Engineer: How does a nanobody cover a hydrophobic patch bordered by glutamates on one side and an exposed strand edge on the other? That is the problem posed by this barstar family protein from Erysipelothrix sp.

The target sequence is: MSKFVYVLNGKVMKSKKQTHIYLKERFDFPDYYGHNLDALFDMLTGYNDSTKLNIVLIYTDDLIINQPEYGEQLIITLMEASLANDKIQLKISPQKSKSII

The starting nanobody is: QVKLQQSGGGLVQPGGSLRLSCAASESLSGIYITGWYRQAPGNQRELVATIGSLGITRYADSVKGRFTISRDNAKNTVYLQMNNLEPGDTAVYYCNLFWIPRDSDSEMYWGQGTQVTVSS

Predicted structure:
């Protein structure tokens, strides 16, 4: 059983607004969440739990089709957060992930 | 397995210019983000510049207007043009590749590092 694995579905994220509503719900971010990429970066880099948070983004092809520029900016934000916080592990797949672990 | 070969770097006077290169060992398809990070002794590694497969660039505030990142897709090579260099730019510069192949999970690769020294 994988614990603290957060699967993010690229098919759901069809606009900037929908993206941040989805991310806020999936991560259970507090009401002061700013609904932008800087806010997302701040939330992820502030994560400090004993257990690592494993983020798996799937259907990334659909994310990029839906939001070519913003989707790439989201991927950059997630990647930079994982480099800035060793508690964040990131795996991104164009379609369904071949490996969840 | 992608390998990143860095070149360029060296010793330069303040105000000088250098160009860093990072060649990937194979063609990249799918989504990728590539660029440079740097680390000076006693400091944490910091972002310098990145460029994504769609051409979106990002720069650290400290290098905006002085550094330019670009990519030559035919050569699988990314370049960092560094102008008006300052002593604060002295660091080891590491090329990074975050690659999401068309049919597999994402992978991350680092180059070997290139010393840049700006000294009066």
């Amino acid at each position: 059983m994988s614990k603290f694995v957060y699967v993010l579905n690229g098919k759901v994220m069809k606009s900037k607004k929908q993206t941040h509503i989805y991310l806020k719900e999936r991560f259970d971010f507090p009401d002061y969440y700013g609904h932008n990429l800087d806010a997302l970066f701040d939330m992820l880099t502030g994560y400090n739990d004993s257990t690592k948070l494993n983020i798996v983004l799937i259907y990334t092809d659909d994310l990029i089709i839906n939001q070519p520029e913003y989707g790439e900016q989201l991927i950059i934000t997630l990647m930079e957060a994982s480099l800035a916080n060793d508690k964040i592990q990131l795996k991104i797949s164009p379609q369904k992930s071949k490996s969840i672990i | 397995q992608v390998k990143l070969q860095q070149s360029g770097g060296g010793l330069v006077q303040p105000g000088g210019s250098l160009r860093l290169s990072c060649a990937a060992s194979e063609s990249l398809s799918g989504i990728y983000i590539t660029g440079w990070y740097r680390q000076a002794p006693g400091n944490q590694r910091e972002l310098v510049a990145t460029i994504g497969s769609l051409g979106i660039t990002r720069y650290a505030d400290s290098v905006k207007g002085r550094f330019t990142i670009s990519r030559d897709n035919a050569k699988n090579t990314v370049y960092l043009q560094m102008n008006n260099l300052e002593p604060g730019d002295t660091a080891v510069y590491y090329c990074n590749l975050f690659w999401i192949p068309r049919d597999s999970d994402s992978e991350m690769y680092w180059g070997q590092g290139t010393q840049v020294t700006v000294s009066s």

Analyst: Every statement about binding here comes from a computed assessment of a modelled structure, with nothing measured. Numbering runs sequentially along each chain, without an antibody scheme.

Initially, the binder's Ile31 and Ile33 in CDR1 and Phe98 and Ile100 in CDR3 cover the patch around target Ile75, Met79 and Ile92. CDR2 lies against a target helix at Glu72, while binder Ser106 pairs its backbone with the target strand at Ile92. Each design is compared with the baseline, the best one so far, and its substitutions are kept only if it improves on that.

Engineer: What happens with glycine 52 to alanine in CDR2 and proline 101 to glycine in CDR3?

Analyst: Predicted affinity falls. The new methyl group rests against target Glu72 and Ile76, while position 101 still only grazes target Pro94. Binder Ile100 loses target Ser93, so removing the proline may loosen CDR3, though either substitution could be responsible.

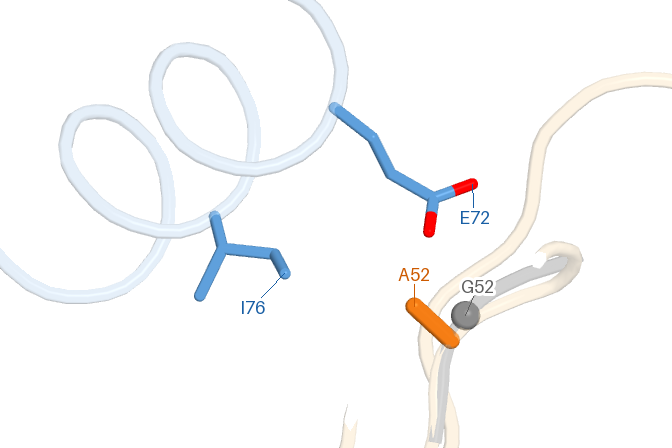
Glycine 52 to alanine, with the old residue in gray, the new in orange, and target Glu72 and Ile76 in blue. These views use one predicted model apiece and draw its polar contacts as dashes; only those that persist from model to model count as bonds in the text.

Engineer: And arginine 58 to tyrosine in CDR2, with aspartate 105 to serine in CDR3?

Analyst: That design is predicted to bind worse. Tyr58 gains packing against target Ile76. Ser105 keeps the hydrogen bond to target Ser93 but gives up the one to Ser97 and the salt bridge with Lys91, which may outweigh the gain.

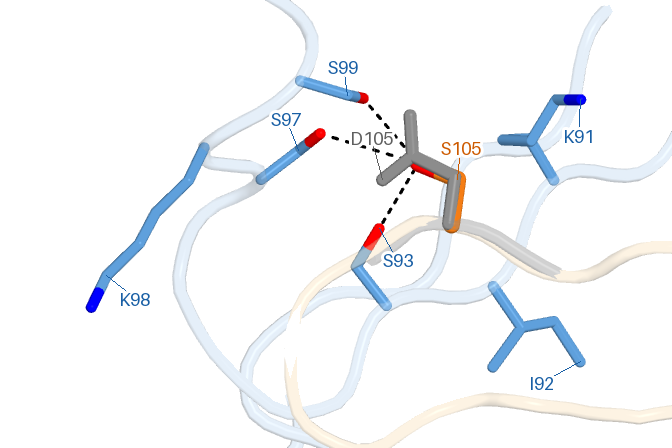
Aspartate 105 to serine, beside target Lys91, Ser93 and Ser97.

Engineer: What about phenylalanine 98 to valine and aspartate 103 to asparagine, both in CDR3?

Analyst: They are expected to reduce affinity sharply. The ring spans target Ile75, Met79, Leu90 and Ile92, whereas valine reaches only Met79. Position 103 stays peripheral, so lost hydrophobic coverage is the likelier cause, although it is not isolated.

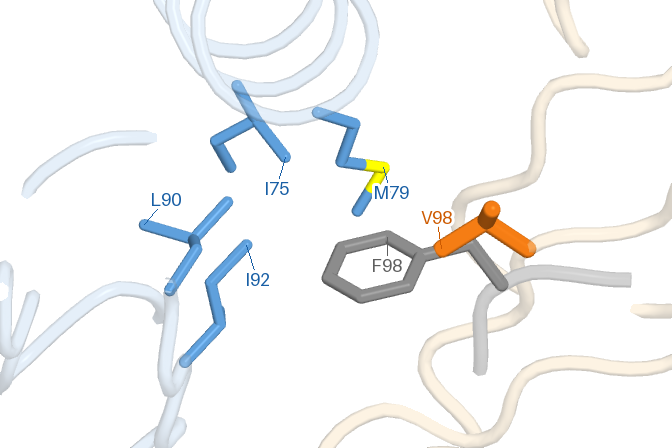
Phenylalanine 98 to valine, among target Ile75, Met79, Leu90 and Ile92.

Engineer: How does serine 29 to asparagine fare, in CDR1?

Analyst: Predicted affinity rises, and Asn29 joins the baseline. Neither residue makes a stable contact with the target, and binder Ile31 and Ile100 each shed some packing, so the contacts do not explain the gain.

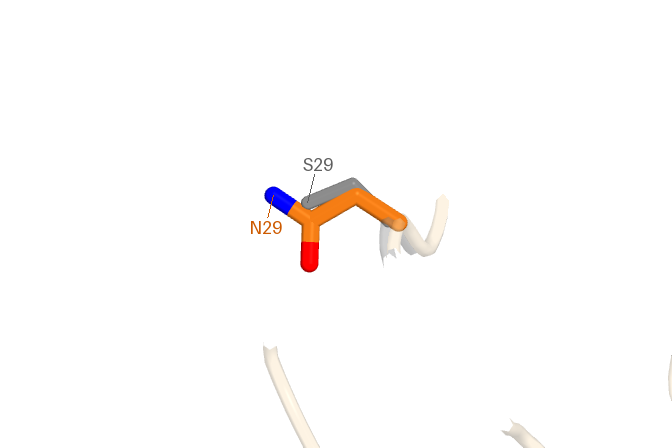
Serine 29 to asparagine, with no target residue near enough to show.

Engineer: Suppose we change arginine 58 to serine and isoleucine 100 to leucine?

Analyst: The pair is expected to reduce affinity. In this baseline, Arg58 touches target Ile76, hydrogen-bonds to Thr77 and forms a salt bridge with Glu80. Short, neutral serine loses all of that, a plausible cost. Leu100 retains target Ile75 and Ile92, but the binder shifts, which complicates the attribution.

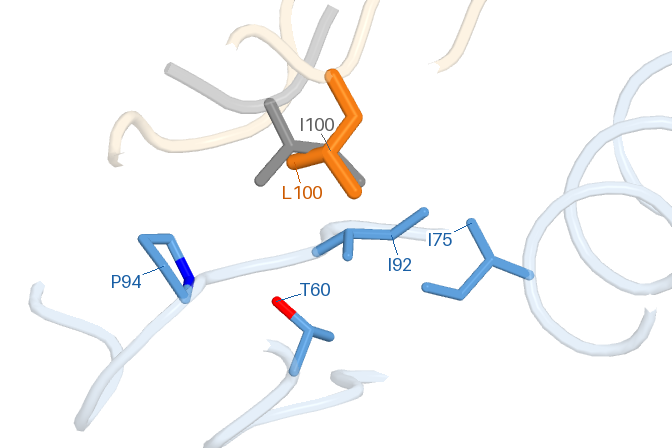
Isoleucine 100 to leucine, near target Ile75 and Ile92.

Engineer: What comes of phenylalanine 98 to histidine with serine 104 to glycine, also in CDR3?

Analyst: Predicted affinity falls steeply. Like valine, histidine keeps only target Met79, while position 104 remains at the fringe by target Pro94. A smaller, more polar ring probably suits this patch poorly, though glycine's flexibility could contribute.

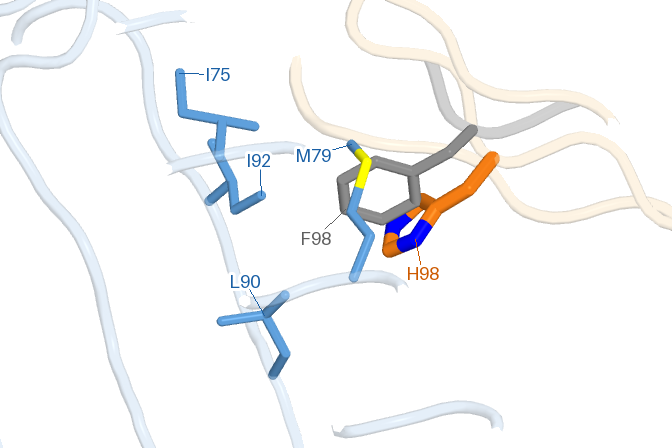
Phenylalanine 98 to histidine, with target Ile75, Met79, Leu90 and Ile92.

Engineer: And isoleucine 31 to tyrosine with serine 106 to tryptophan?

Analyst: This is predicted to bind far worse. Tyr31 adds a hydrogen bond to target Glu72. In CDR3, Trp106 spreads over target Leu90, Lys91 and Ile92 and bonds to the Leu90 backbone, but the backbone pairing with Ile92 disappears. Its bulk may push the loop out of alignment with the strand.

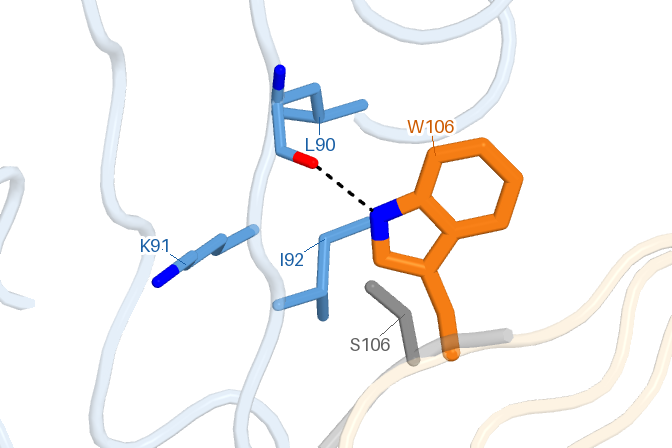
Serine 106 to tryptophan, along target Leu90, Lys91 and Ile92.

Engineer: What does aspartate 103 to glycine do alone?

Analyst: On this baseline, it is expected to reduce affinity greatly. Both residues merely brush target Pro94. Elsewhere, binder Asp105 loses packing against target Lys91, as does binder Ile56 against target Glu72. A more mobile loop is possible, but the contacts hardly explain so large an effect.

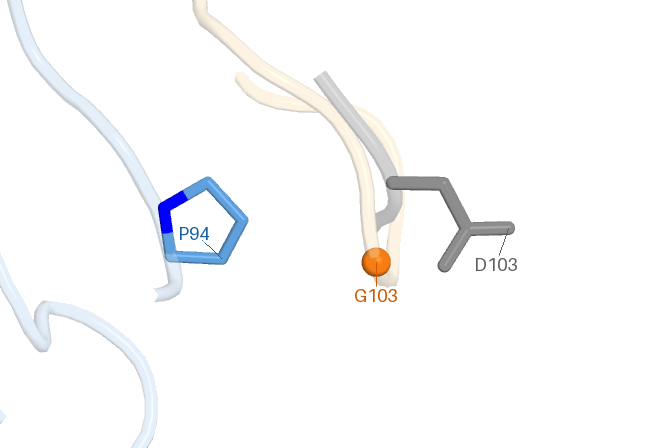
Aspartate 103 to glycine, near target Pro94.

Engineer: And serine 106 to tyrosine by itself?

Analyst: Predicted affinity drops sharply. Tyrosine behaves like tryptophan, trading the backbone pairing with target Ile92 for a bond to the Leu90 backbone and broader packing. With no second substitution involved, this suggests that extra aromatic surface cannot replace the strand pairing.

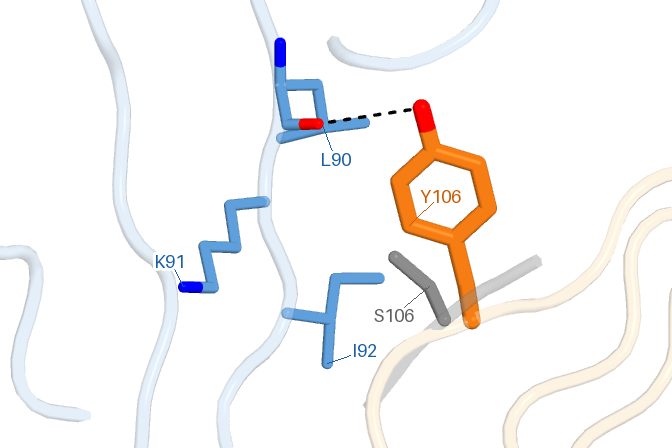
Serine 106 to tyrosine, along target Leu90, Lys91 and Ile92.

Engineer: What about isoleucine 56 to arginine in CDR2?

Analyst: Predicted affinity is about unchanged, so isoleucine stays. Packing against target Glu69, Glu72 and Gln73 gives way to a hydrogen bond with Thr77 and a salt bridge with Glu80 as the binder repositions. The gains and losses appear to cancel.

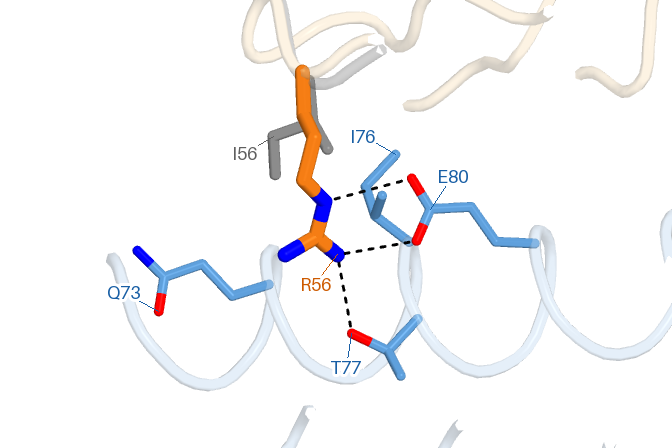
Isoleucine 56 to arginine, with the old binder overlaid on the new pose, near target Thr77 and Glu80.

Engineer: How about glycine 52 to asparagine with isoleucine 100 to valine?

Analyst: Together they are expected to enhance affinity, and both are kept. Where glycine scarcely reaches the target, Asn52 lies against Ile76 and its amide hydrogen-bonds to Glu80. Val100 keeps target Ile92 and exchanges Ile75 for Met79. The binder also moves, taking its Ile31 from target Ile64 onto Glu72, Ile75 and Ile76. The new seating may matter, and neither substitution can take sole credit.

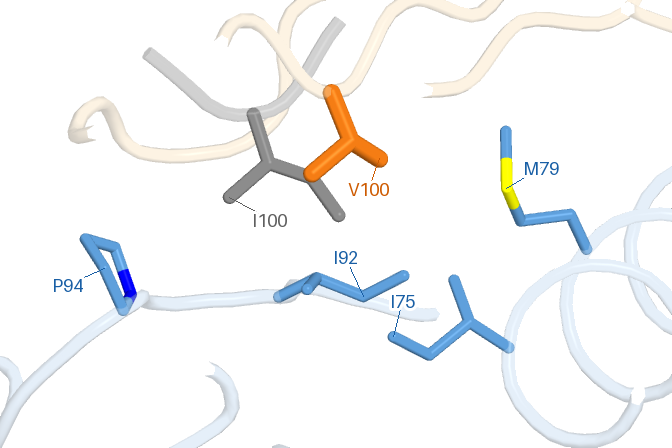
Isoleucine 100 to valine, among target Ile75, Met79 and Ile92.

Engineer: What follows from isoleucine 33 to histidine?

Analyst: Predicted affinity holds roughly level, leaving the baseline as it is. Histidine keeps target Met79 and Glu80 but lets go of Leu83. Binder Asn52 loses its hydrogen bond to target Glu80, perhaps offset by a new one from binder Ser53 to target Glu72.

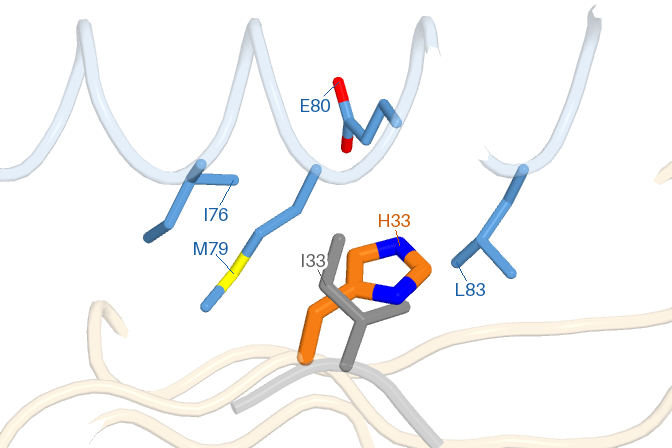
Isoleucine 33 to histidine, facing target Met79, Glu80 and Leu83.

Engineer: And asparagine 52 to arginine with serine 106 to phenylalanine?

Analyst: The design is predicted to bind much worse. Its placement on the target is too uncertain for contacts to be read. The result fits the other aromatics at 106, but arginine also replaces the amide that bonds to target Glu80.

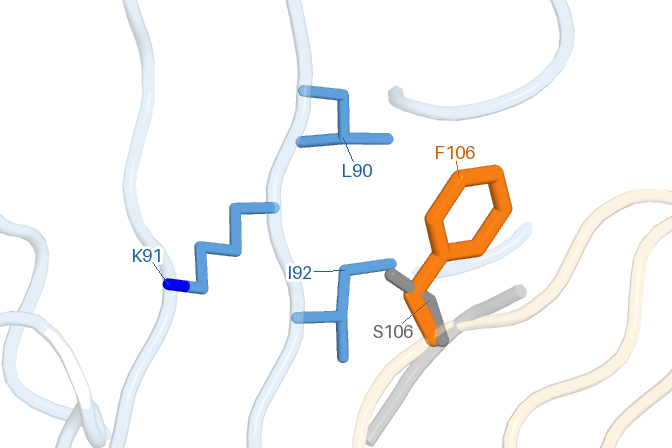
Serine 106 to phenylalanine, with target Leu90, Lys91 and Ile92.

Engineer: What of isoleucine 33 to alanine with phenylalanine 98 to tyrosine?

Analyst: A large fall in affinity is predicted. Alanine hardly reaches target Met79, Glu80 and Leu83, which isoleucine covers. Tyr98 preserves the ring's contacts with target Met79, Leu83 and Leu90 and adds a hydrogen bond to the Leu90 backbone. A gap at 33 seems likely, though burying a hydroxyl may also cost something.

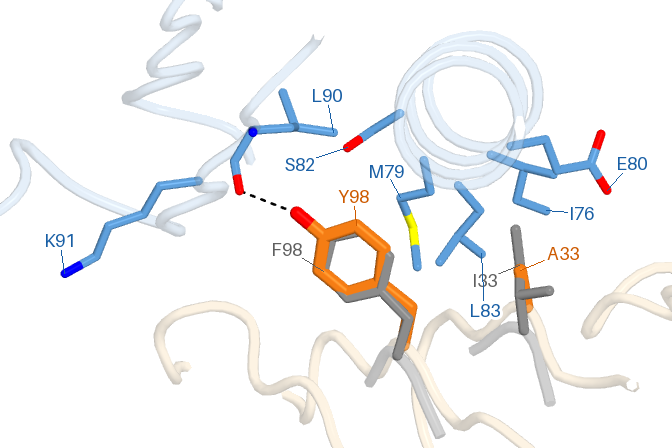
Phenylalanine 98 to tyrosine and isoleucine 33 to alanine, around target Met79, Glu80, Leu83 and Leu90.

Engineer: And isoleucine 33 to valine with aspartate 103 to glycine?

Analyst: This design is predicted to bind better and becomes the baseline. Valine, still branched and hydrophobic, holds target Met79, Glu80 and Leu83, and binder Met108 gains contact with Leu83. Asp103 sits near target Asp61 in the preceding baseline, so glycine may relieve charge repulsion. The same substitution alone sharply lowers predicted affinity on an earlier baseline, so its effect may depend on the pose or on Val33.

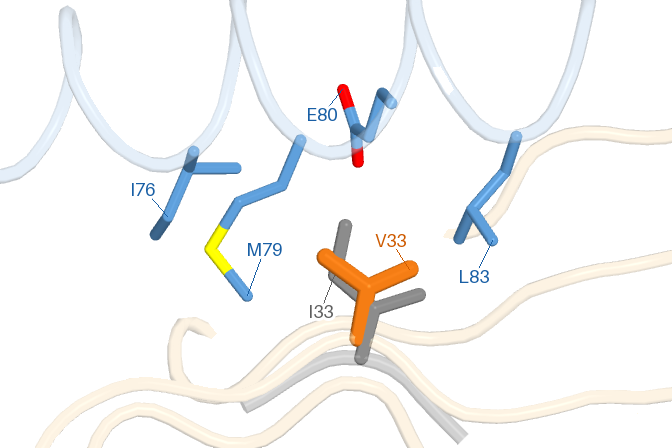
Isoleucine 33 to valine, facing target Met79, Glu80 and Leu83.

Engineer: What does leucine 54 to methionine do in CDR2?

Analyst: Little change in affinity is expected, and leucine stays. The flexible methionine keeps target Ile76 and also reaches Gln73, without apparent benefit.

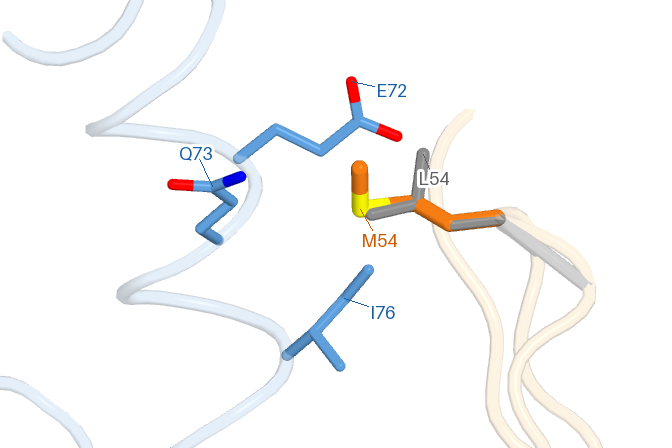
Leucine 54 to methionine, beside target Glu72, Gln73 and Ile76.

Engineer: And asparagine 52 to histidine?

Analyst: Predicted affinity falls. Histidine still rests on target Ile76 but lacks the hydrogen bond to Glu80. This single substitution supports the inference that the amide's bond is useful.

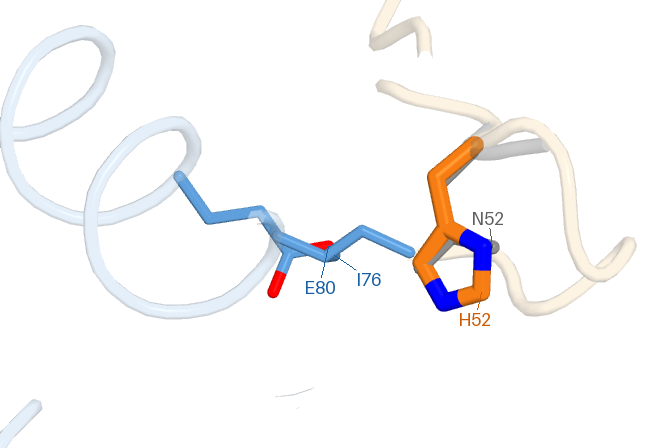
Asparagine 52 to histidine, near target Ile76 and Glu80.

Engineer: How does leucine 54 to lysine fare?

Analyst: It is predicted to bind about equally well and is not kept. Lysine maintains the contact with target Ile76, presumably through its hydrocarbon stem, and gains no salt bridge.

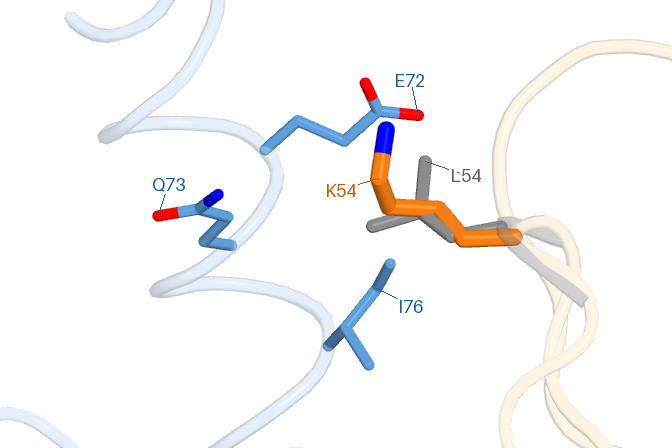
Leucine 54 to lysine, beside target Glu72, Gln73 and Ile76.

Engineer: What about tyrosine 32 to lysine in CDR1, with leucine 54 to isoleucine?

Analyst: They are expected to reduce affinity. Position 32 only skims target Met79 either way, and Ile54 retains target Ile76. Binder Met108 loses target Leu83, but the local contacts offer no clear cause.

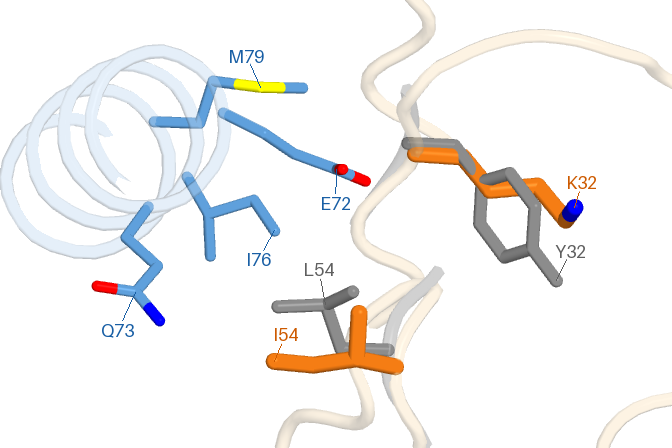
Leucine 54 to isoleucine and tyrosine 32 to lysine, near target Ile76 and Met79.

Engineer: Which design comes out best overall?

Analyst: The one combining serine 29 to asparagine, isoleucine 33 to valine, glycine 52 to asparagine, isoleucine 100 to valine and aspartate 103 to glycine. It is predicted to bind far better than the start, with a confidently modelled interface.

Its sequence is: QVKLQQSGGGLVQPGGSLRLSCAASESLNGIYVTGWYRQAPGNQRELVATINSLGITRYADSVKGRFTISRDNAKNTVYLQMNNLEPGDTAVYYCNLFWVPRGSDSEMYWGQGTQVTVSS

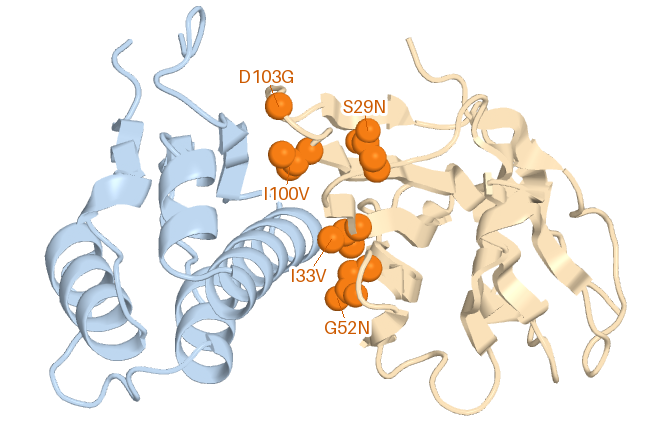
The whole final complex, with the target in pale blue, the binder in pale orange and the side chains that differ from the start as orange spheres.

Engineer: So what does this target want from a binder?

Analyst: The predictions favor a hydrophobic center, with binder Phe98 over target Met79, Leu83 and Leu90, and branched aliphatic residues at 31, 33 and 100 covering the helix and target Ile92. On the acidic side, they favor binder Asn52 and Arg58 as partners for target Glu80. Along the strand, they favor a small residue, Ser106, whose backbone pairs with target Ile92, and Asp105 hydrogen-bonded to target Ser93. Binder position 54 is more permissive, accepting leucine, methionine or lysine against target Ile76.

They argue against aromatics at 106 and histidine at 52 and, from paired substitutions only, against valine or histidine at 98 and alanine at 33. Peripheral loop positions such as 29 and 103 can also move predicted affinity, and need judging afresh on each baseline.